The target was the DUSAM domain-containing protein from Myxococcus.

Target sequence: MSDELDWDPIRTLARRVLQGGEGLVLTDDIRTLLERTAREVGIGISEATDLLATDAGARTLLEECARRIREGSSRMVSSLNQMYRHKRAGDFDAARQVMRDVLAVERVPHYREVAQGQLDEMSDDP

Starting minibinder sequence: SKEKILEIIRYELKLFRDMMGDPKFEEEIERLEKALKSDSDPEEAIEEMQKFLDFVEELEKEQ

Predicted structure:
Amino acid sequence: MSDELDWDPIRTLARRVLQGGEGLVLTDDIRTLLERTAREVGIGISEATDLLATDAGARTLLEECARRIREGSSRMVSSLNQMYRHKRAGDFDAARQVMRDVLAVERVPHYREVAQGQLDEMSDDP
Amino acid sequence: SKEKILEIIRYELKLFRDMMGDPKFEEEIERLEKALKSDSDPEEAIEEMQKFLDFVEELEKEQ
């Protein structure tokens, strides 16, 4: 089994704060969670630190983390589906290009690793 | 690789469940989660997930 990301805590926080209207208070636990998640979605440490200087900045950071996870997840499902369609048709050049297009825009390391892994697996195909 | 693809689907279903309060989607989300096993074929799992997402998108367009 591969190492697992655990985005359940950030997902739960985002639901309470962004959808539920709950105020965001920077406890030590919330700060640690936001710092970790920012790193996991490719946000630089200086940017995250600057945002975490205020409650408003922390909310902005939470919004960006949630956005990157949501957009990346949706992009991966759609892109993998298109990649598989091309592979079933025997068009491995198109399949590889789908994954390269993901890498051109994706900033989240986890989603980039999946796309790169698929490219690596297709390196021996026509 | 296979495990990472299946993990992506699991996270998408969790995100979707949290965004939706409509019980008519809950049955289908549960079905997809139960069908998703560690030895599932990732191509089939992605196709099923995409079909679900297409269905939801069509409903949202109708408002």

All structures and effects here were computed with a structure prediction model, not measured, and real binding may differ.

The first step combined I8->M, F16->Y and E47->D in the binder. I8, on helix 1, had nestled against target M76, Y111 and V114, while F16 grazed target R70 and E47, on helix 3, grazed target N81 and R88. Together they were predicted to destabilize the complex greatly. M8 traded target Y111 for L80, the binder shifted, and its K4 lost hold of target E113 and V114. The longer methionine may have fitted this hydrophobic patch poorly, though its effect could not be separated from the others.

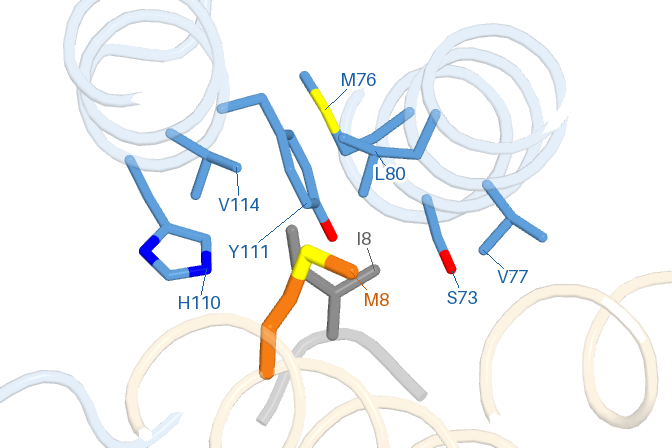
Binder I8->M, with the old side chain in gray, the new one in orange, and target residues including M76, L80, Y111 and V114 in blue. Throughout, dashed lines are the polar contacts of just the one model drawn; the text counts only contacts that most of the models share.

Again from the starting design, L15->E replaced a helix 1 leucine that lay against target R11 and R70. The prediction was a less stable complex. E15 formed salt bridges with those arginines, but binder K14 and D18 no longer packed against R11. An arginine has a hydrocarbon stem as well as a charged tip, and covering the stems was probably worth more here than pairing the charges.

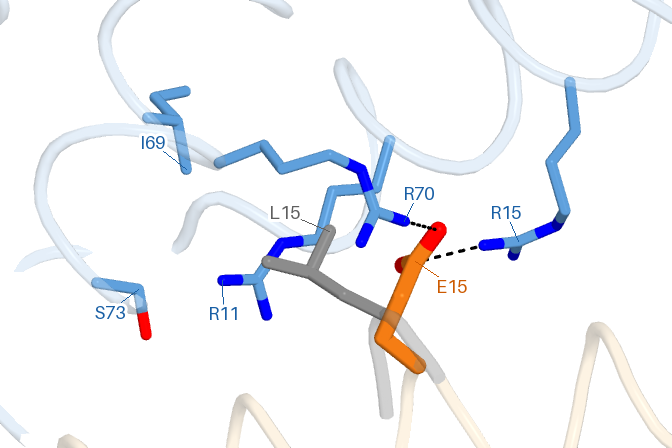
Binder L15->E among target R11, R15, I69 and R70.

L15->I changed the same leucine, beside target R11 and R70, to its isomer. Predicted stability was about the same, and the starting design remained the running best. I15 kept the contact with R70 but not R11, suggesting that the site allowed some variation in shape if the side chain stayed nonpolar.

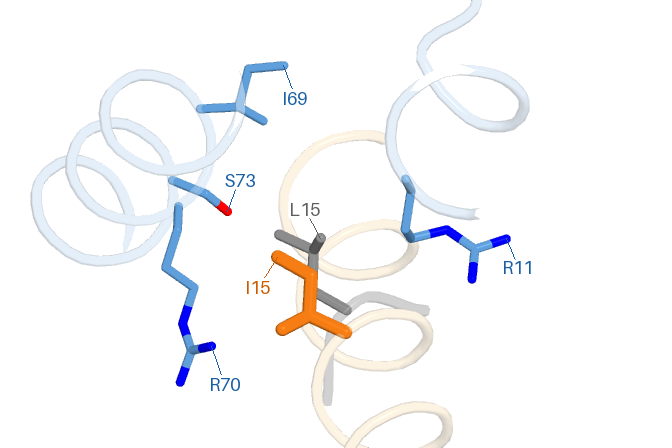
Binder L15->I with target R11, I69, R70 and S73.

Near the start of helix 1, K4->S removed a lysine that formed a salt bridge with target E113 and leaned on target V114. This was predicted neither to stabilize nor to destabilize the complex, and it was not kept. S4 only brushed V114. The lost bridge was apparently worth little, as is common where water competes for the charges.

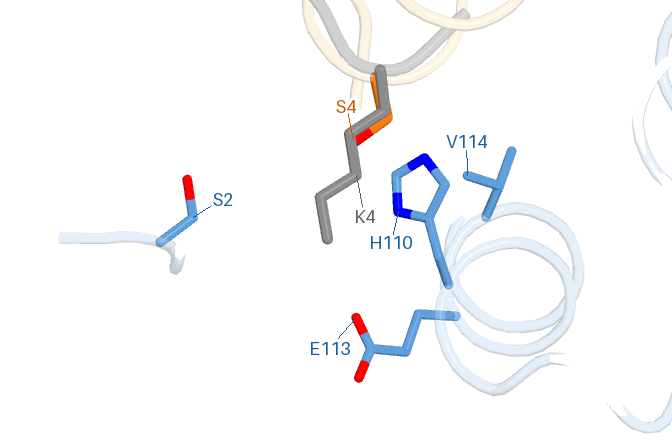
Binder K4->S near target H110, E113 and V114.

The next step made M19->L, I46->L and E47->K. Binder M19 had rested on target R70 and I46 on target L80, N81 and Y84, with E47 at the fringe of target N81 and R88. A large destabilization was predicted. L19 left R70, whereas L46 kept its predecessor's partners and added a backbone hydrogen bond with N81. The binder also shifted, bringing its D18 close to the like-charged target D8 and pulling its K4 off the surface. That displacement may explain the loss, but no single substitution could be blamed.

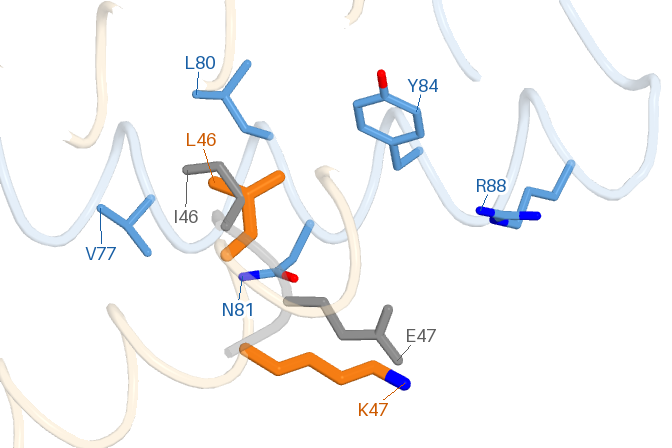
Binder I46->L and E47->K beside target L80, N81, Y84 and R88.

E3->D shortened a helix 1 residue that had no consistent contact with the target. It left the predicted stability essentially unchanged and was set aside. D3 found no partner either. The salt bridge from binder E12 to target R70 disappeared, as it had with K4->S, which suggested that it was dispensable.

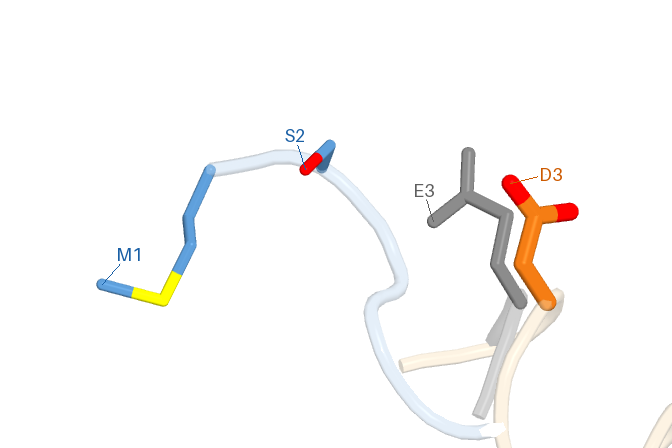
Binder E3->D with target M1 and S2.

R10->K, Q50->Y and L53->Q came next. R10, on helix 1, had no regular partner, while on helix 3 Q50 touched target N81 and L53 touched target V77. The combination was predicted to stabilize the complex and became the running best. Y50 lay across target S78 and N81. Q53 kept the V77 contact and hydrogen-bonded to target S74, including its backbone, and to S78. K10 stayed out of the interface, so the helix 3 pair was the likelier source of the gain, although neither was tested alone. An amide can both donate and accept hydrogen bonds, which would suit these serines. The gain came despite binder E12 and L15 losing their contacts with target R70.

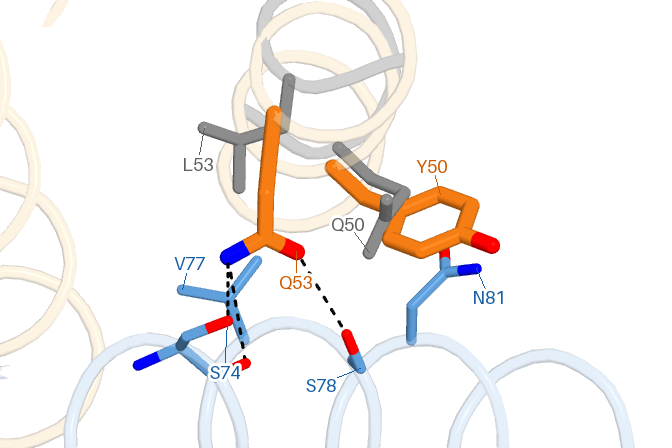
Binder L53->Q and Q50->Y facing target S74, V77, S78 and N81.

On that new background came Y11->D, P42->A and I46->V. Binder Y11 had lightly touched target W7 and D8, P42 had skimmed target Y84, and I46 sat against target L80, N81 and Y84. The complex was predicted to be much less stable, and the set was dropped. V46 kept the same neighbors and A42 still skimmed Y84, but D11 hardly reached target R11, and binder D18 lost its salt bridge to R11 and its packing against target R15. Replacing an aromatic ring with a short acid may have unsettled that part of helix 1, though this step alone could not show it.

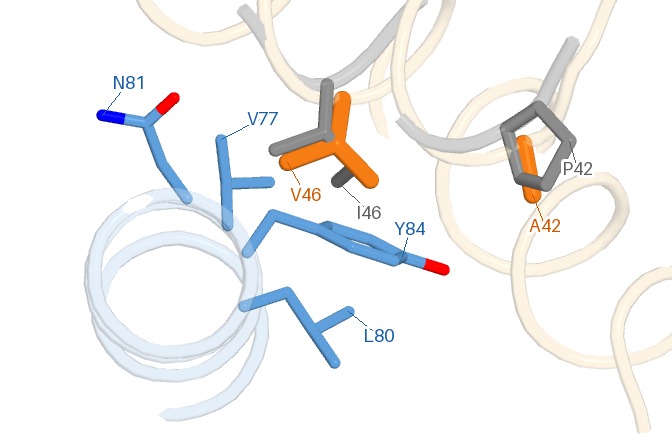
Binder I46->V and P42->A with target V77, L80, N81 and Y84.

F16->R put a positive charge at a helix 1 position that now made no lasting contact. The model predicted no appreciable change in stability, so the running best stood. R16 lay near the like-charged target R70, and binder I8 exchanged target M76 for Y111. Any repulsion seemed mild, perhaps because long surface side chains can move apart.

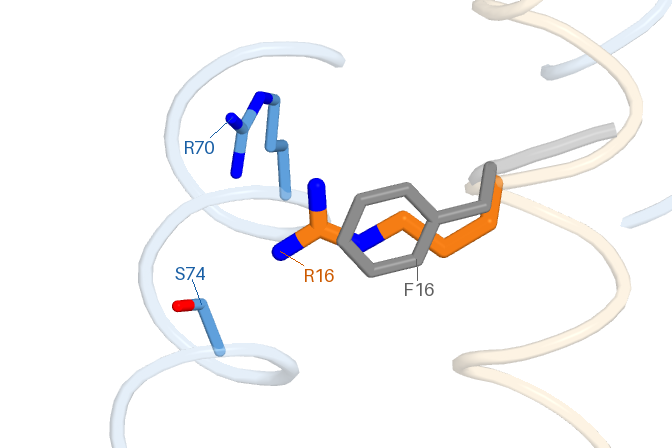
Binder F16->R near target R70 and S74.

E12->A trimmed a helix 1 glutamate that hydrogen-bonded to target S73 and lay against S73 and V77. Stabilization of the complex was predicted, and the substitution joined the running best. A12 itself made only glancing contact with those residues, but the rest of the helix engaged more fully: I8 met target Y111, L15 met target I69, and D18 gained a backbone hydrogen bond with target Q19. A small, helix-favoring residue probably let the helix settle and avoided the cost of partly burying a carboxylate.

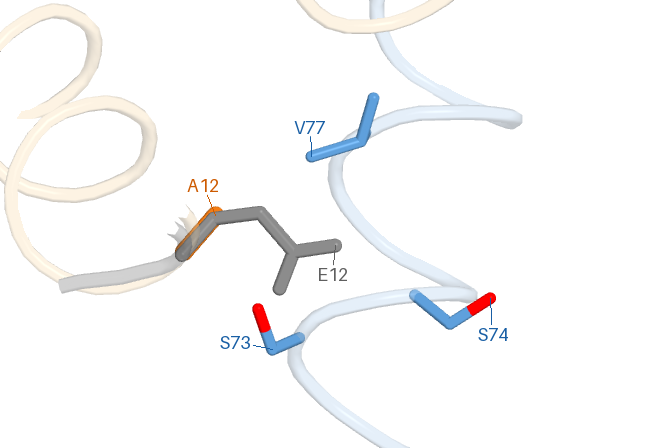
Binder E12->A opposite target S73, S74 and V77.

The following step joined L15->E, F16->R and E47->A. Binder L15 now fitted among target R11, I69 and R70, F16 had no steady partner, and E47 just reached target N81. These changes were predicted to destabilize the complex severely. E15 formed a salt bridge with R11 but lost I69, while R16 and A47 stayed marginal. Binder D18 lost its bonds to target R11 and Q19, and binder Y11 lost a hydrogen bond to the backbone of target W7. The glutamate, already unfavorable alone, was the main suspect and may have competed with D18 for R11.

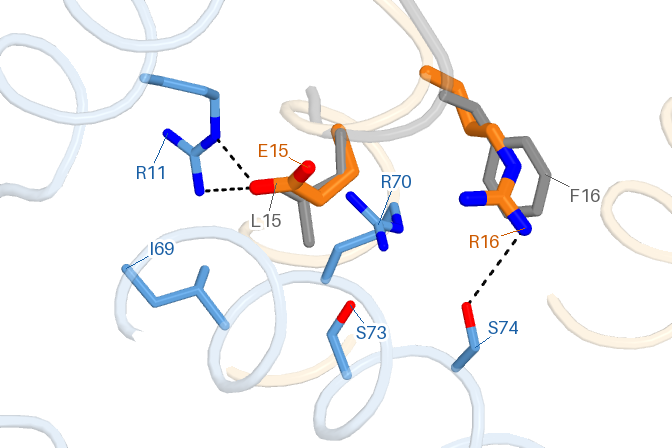
Binder L15->E and F16->R with target R11, I69, R70 and S74.

L15->E and F16->R were then combined with E28->R, on helix 2. Of the old residues, only L15 had consistent contacts, with target R11, I69 and R70. Once more the prediction was a large loss of stability, leaving the running best in place. R28 did not engage the target, E15 again paired with R11 and left I69, and binder D18 again lost its links to target R11 and Q19. The recurrence with a different third substitution pointed to the shared pair, most plausibly to E15.

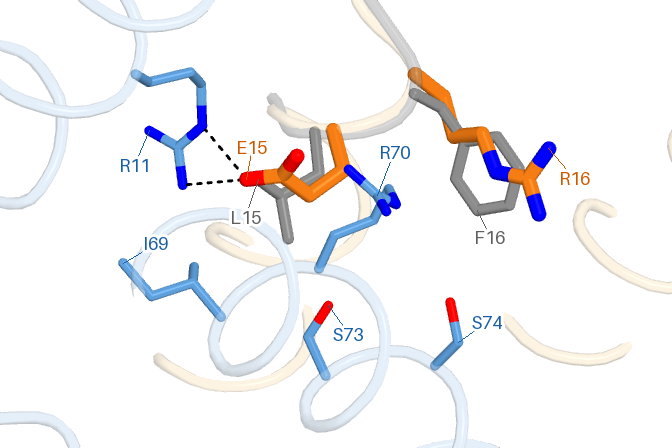
Binder L15->E and F16->R amid target R11, I69, R70, S73 and S74.

At the binder's N terminus, S1->E replaced a serine that only brushed target Q118 and E121. This single substitution was predicted to destabilize the complex sharply and was discarded. The model could no longer place the binder reliably, so no new contacts could be read. Repulsion from E121 was a possible cause, but the serine's faint contacts did not explain so large an effect.

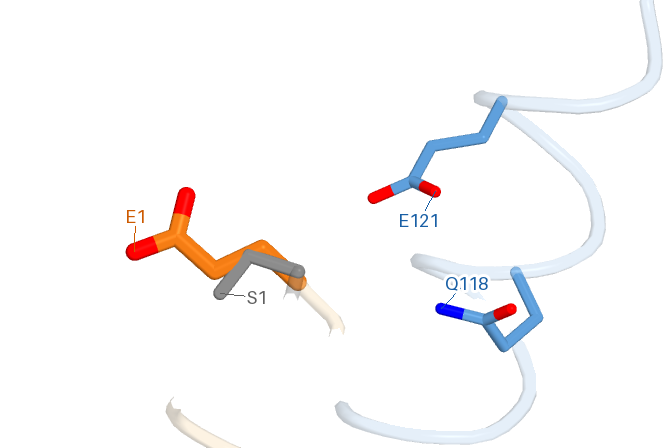
Binder S1->E, laid onto the earlier design's pose, near target Q118 and E121.

Another step brought together K14->Q, M19->I and P42->D. Binder K14 had formed a salt bridge with target D8 and lain along target R11 despite their like charges. M19 lightly touched target Q19 and R70, as P42 did target Y84. Predicted stability fell steeply, and none of the substitutions was kept. The binder's position became uncertain. Losing the D8 bridge could have contributed, but so could either of the other changes.

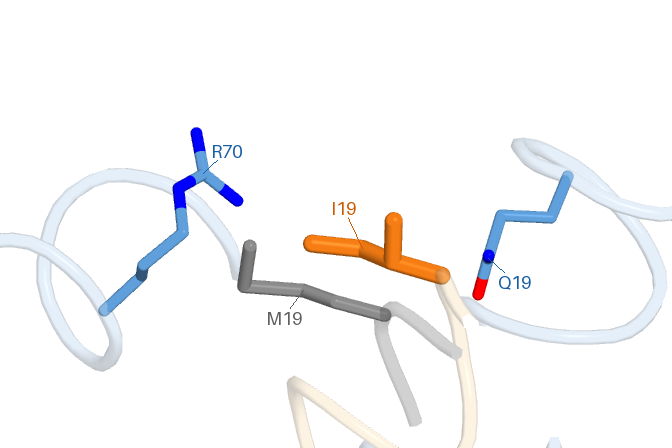
Binder M19->I, superimposed on the earlier design's pose, with target Q19 and R70.

E43->D shortened a helix 3 glutamate that rested against target Y84 and R88 and formed a salt bridge with R88. Although it preserved the charge, it was predicted to destabilize the complex greatly and was rejected. No dependable binding arrangement emerged. Aspartate, shorter by a methylene and less comfortable in a helix, may have been unable to lie along Y84 and still reach R88.

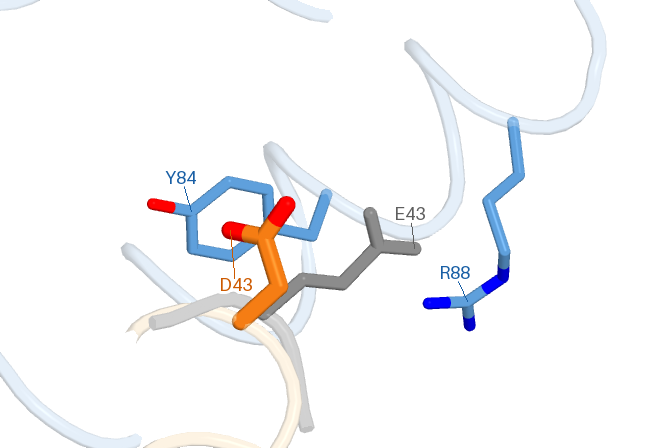
Binder E43->D, overlaid on the earlier design's pose, beside target Y84 and R88.

D18->A, M19->K and M20->T altered the end of helix 1 and the adjoining loop. Binder D18 had formed salt bridges with target R11 and R15 and a backbone hydrogen bond with target Q19. M19 grazed target Q19 and R70, and M20 had no regular contact. The complex was predicted to be about as stable as before, and the running best was retained. A18 kept only the packing against R11, K19 brushed Q19, and T20 stayed clear. Unless the other substitutions compensated, the D18 bridges mattered less than they appeared to, so their loss probably did not account for the earlier setbacks.

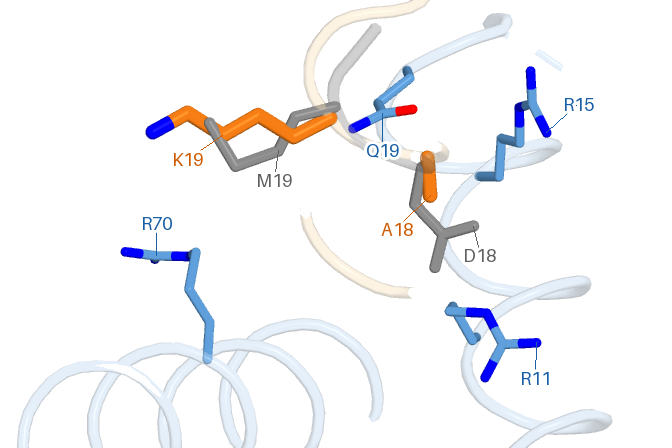
Binder D18->A and M19->K with target R11, R15, Q19 and R70.

I46->V was then made alone, taking a carbon from the helix 3 residue that met target L80, N81 and Y84. Its predicted effect on stability was negligible, and isoleucine stayed. V46 preserved all of those contacts. Although the background now included A12, this suggested that the earlier loss with Y11->D, P42->A and I46->V had come mainly from one or both of the first two.

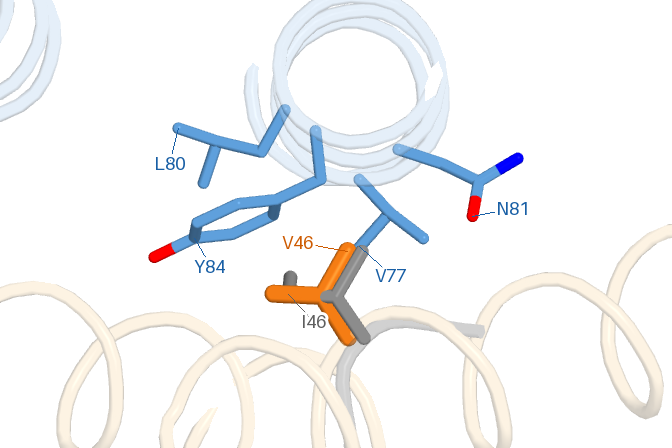
Binder I46->V against target V77, L80, N81 and Y84.

The best design overall carried R10->K, E12->A, Q50->Y and L53->Q, and it was predicted to form a far more stable complex than the starting design, with a confidently modelled interface.

Final sequence: SKEKILEIIKYALKLFRDMMGDPKFEEEIERLEKALKSDSDPEEAIEEMYKFQDFVEELEKEQ

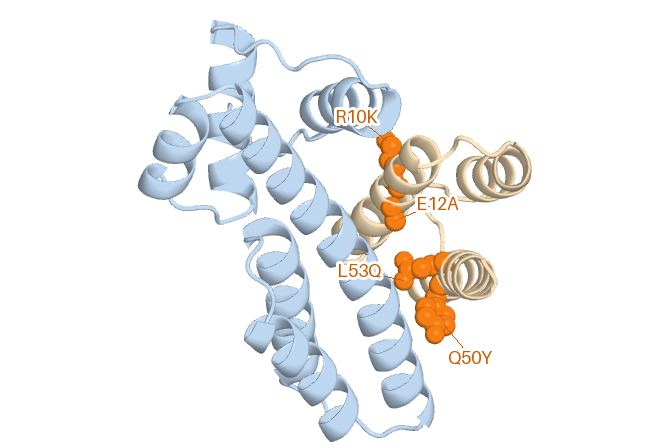
The whole final complex, with the target in pale blue, the binder in pale orange and the side chains that differ from the start as orange spheres.

The predictions favored a binder that presented helices 1 and 3 with nonpolar side chains at the main contacts. On helix 1, I5 and I8 covered target M76, L80, Y111 and V114, and Y11 lay against target W7 and R11. Position 12 did better with alanine than glutamate, and position 15 suited leucine or isoleucine despite the surrounding target arginines. On helix 3, isoleucine or valine at 46 fitted target L80, N81 and Y84, and M49 covered target V77. Y50 and Q53, introduced together, supplied a ring and a hydrogen-bonding amide for target S74, S78 and N81, while position 43 favored the full reach of glutamate toward target R88.

The predictions argued against glutamate at binder positions 1 and 15 and aspartate at 43. They also suggested caution in replacing binder I8, Y11 or K14, although those were changed only in combinations. The salt bridges made by binder K4, E12 and D18 appeared expendable, so the model seemed to reward a close fit more consistently than an extra pair of opposite charges.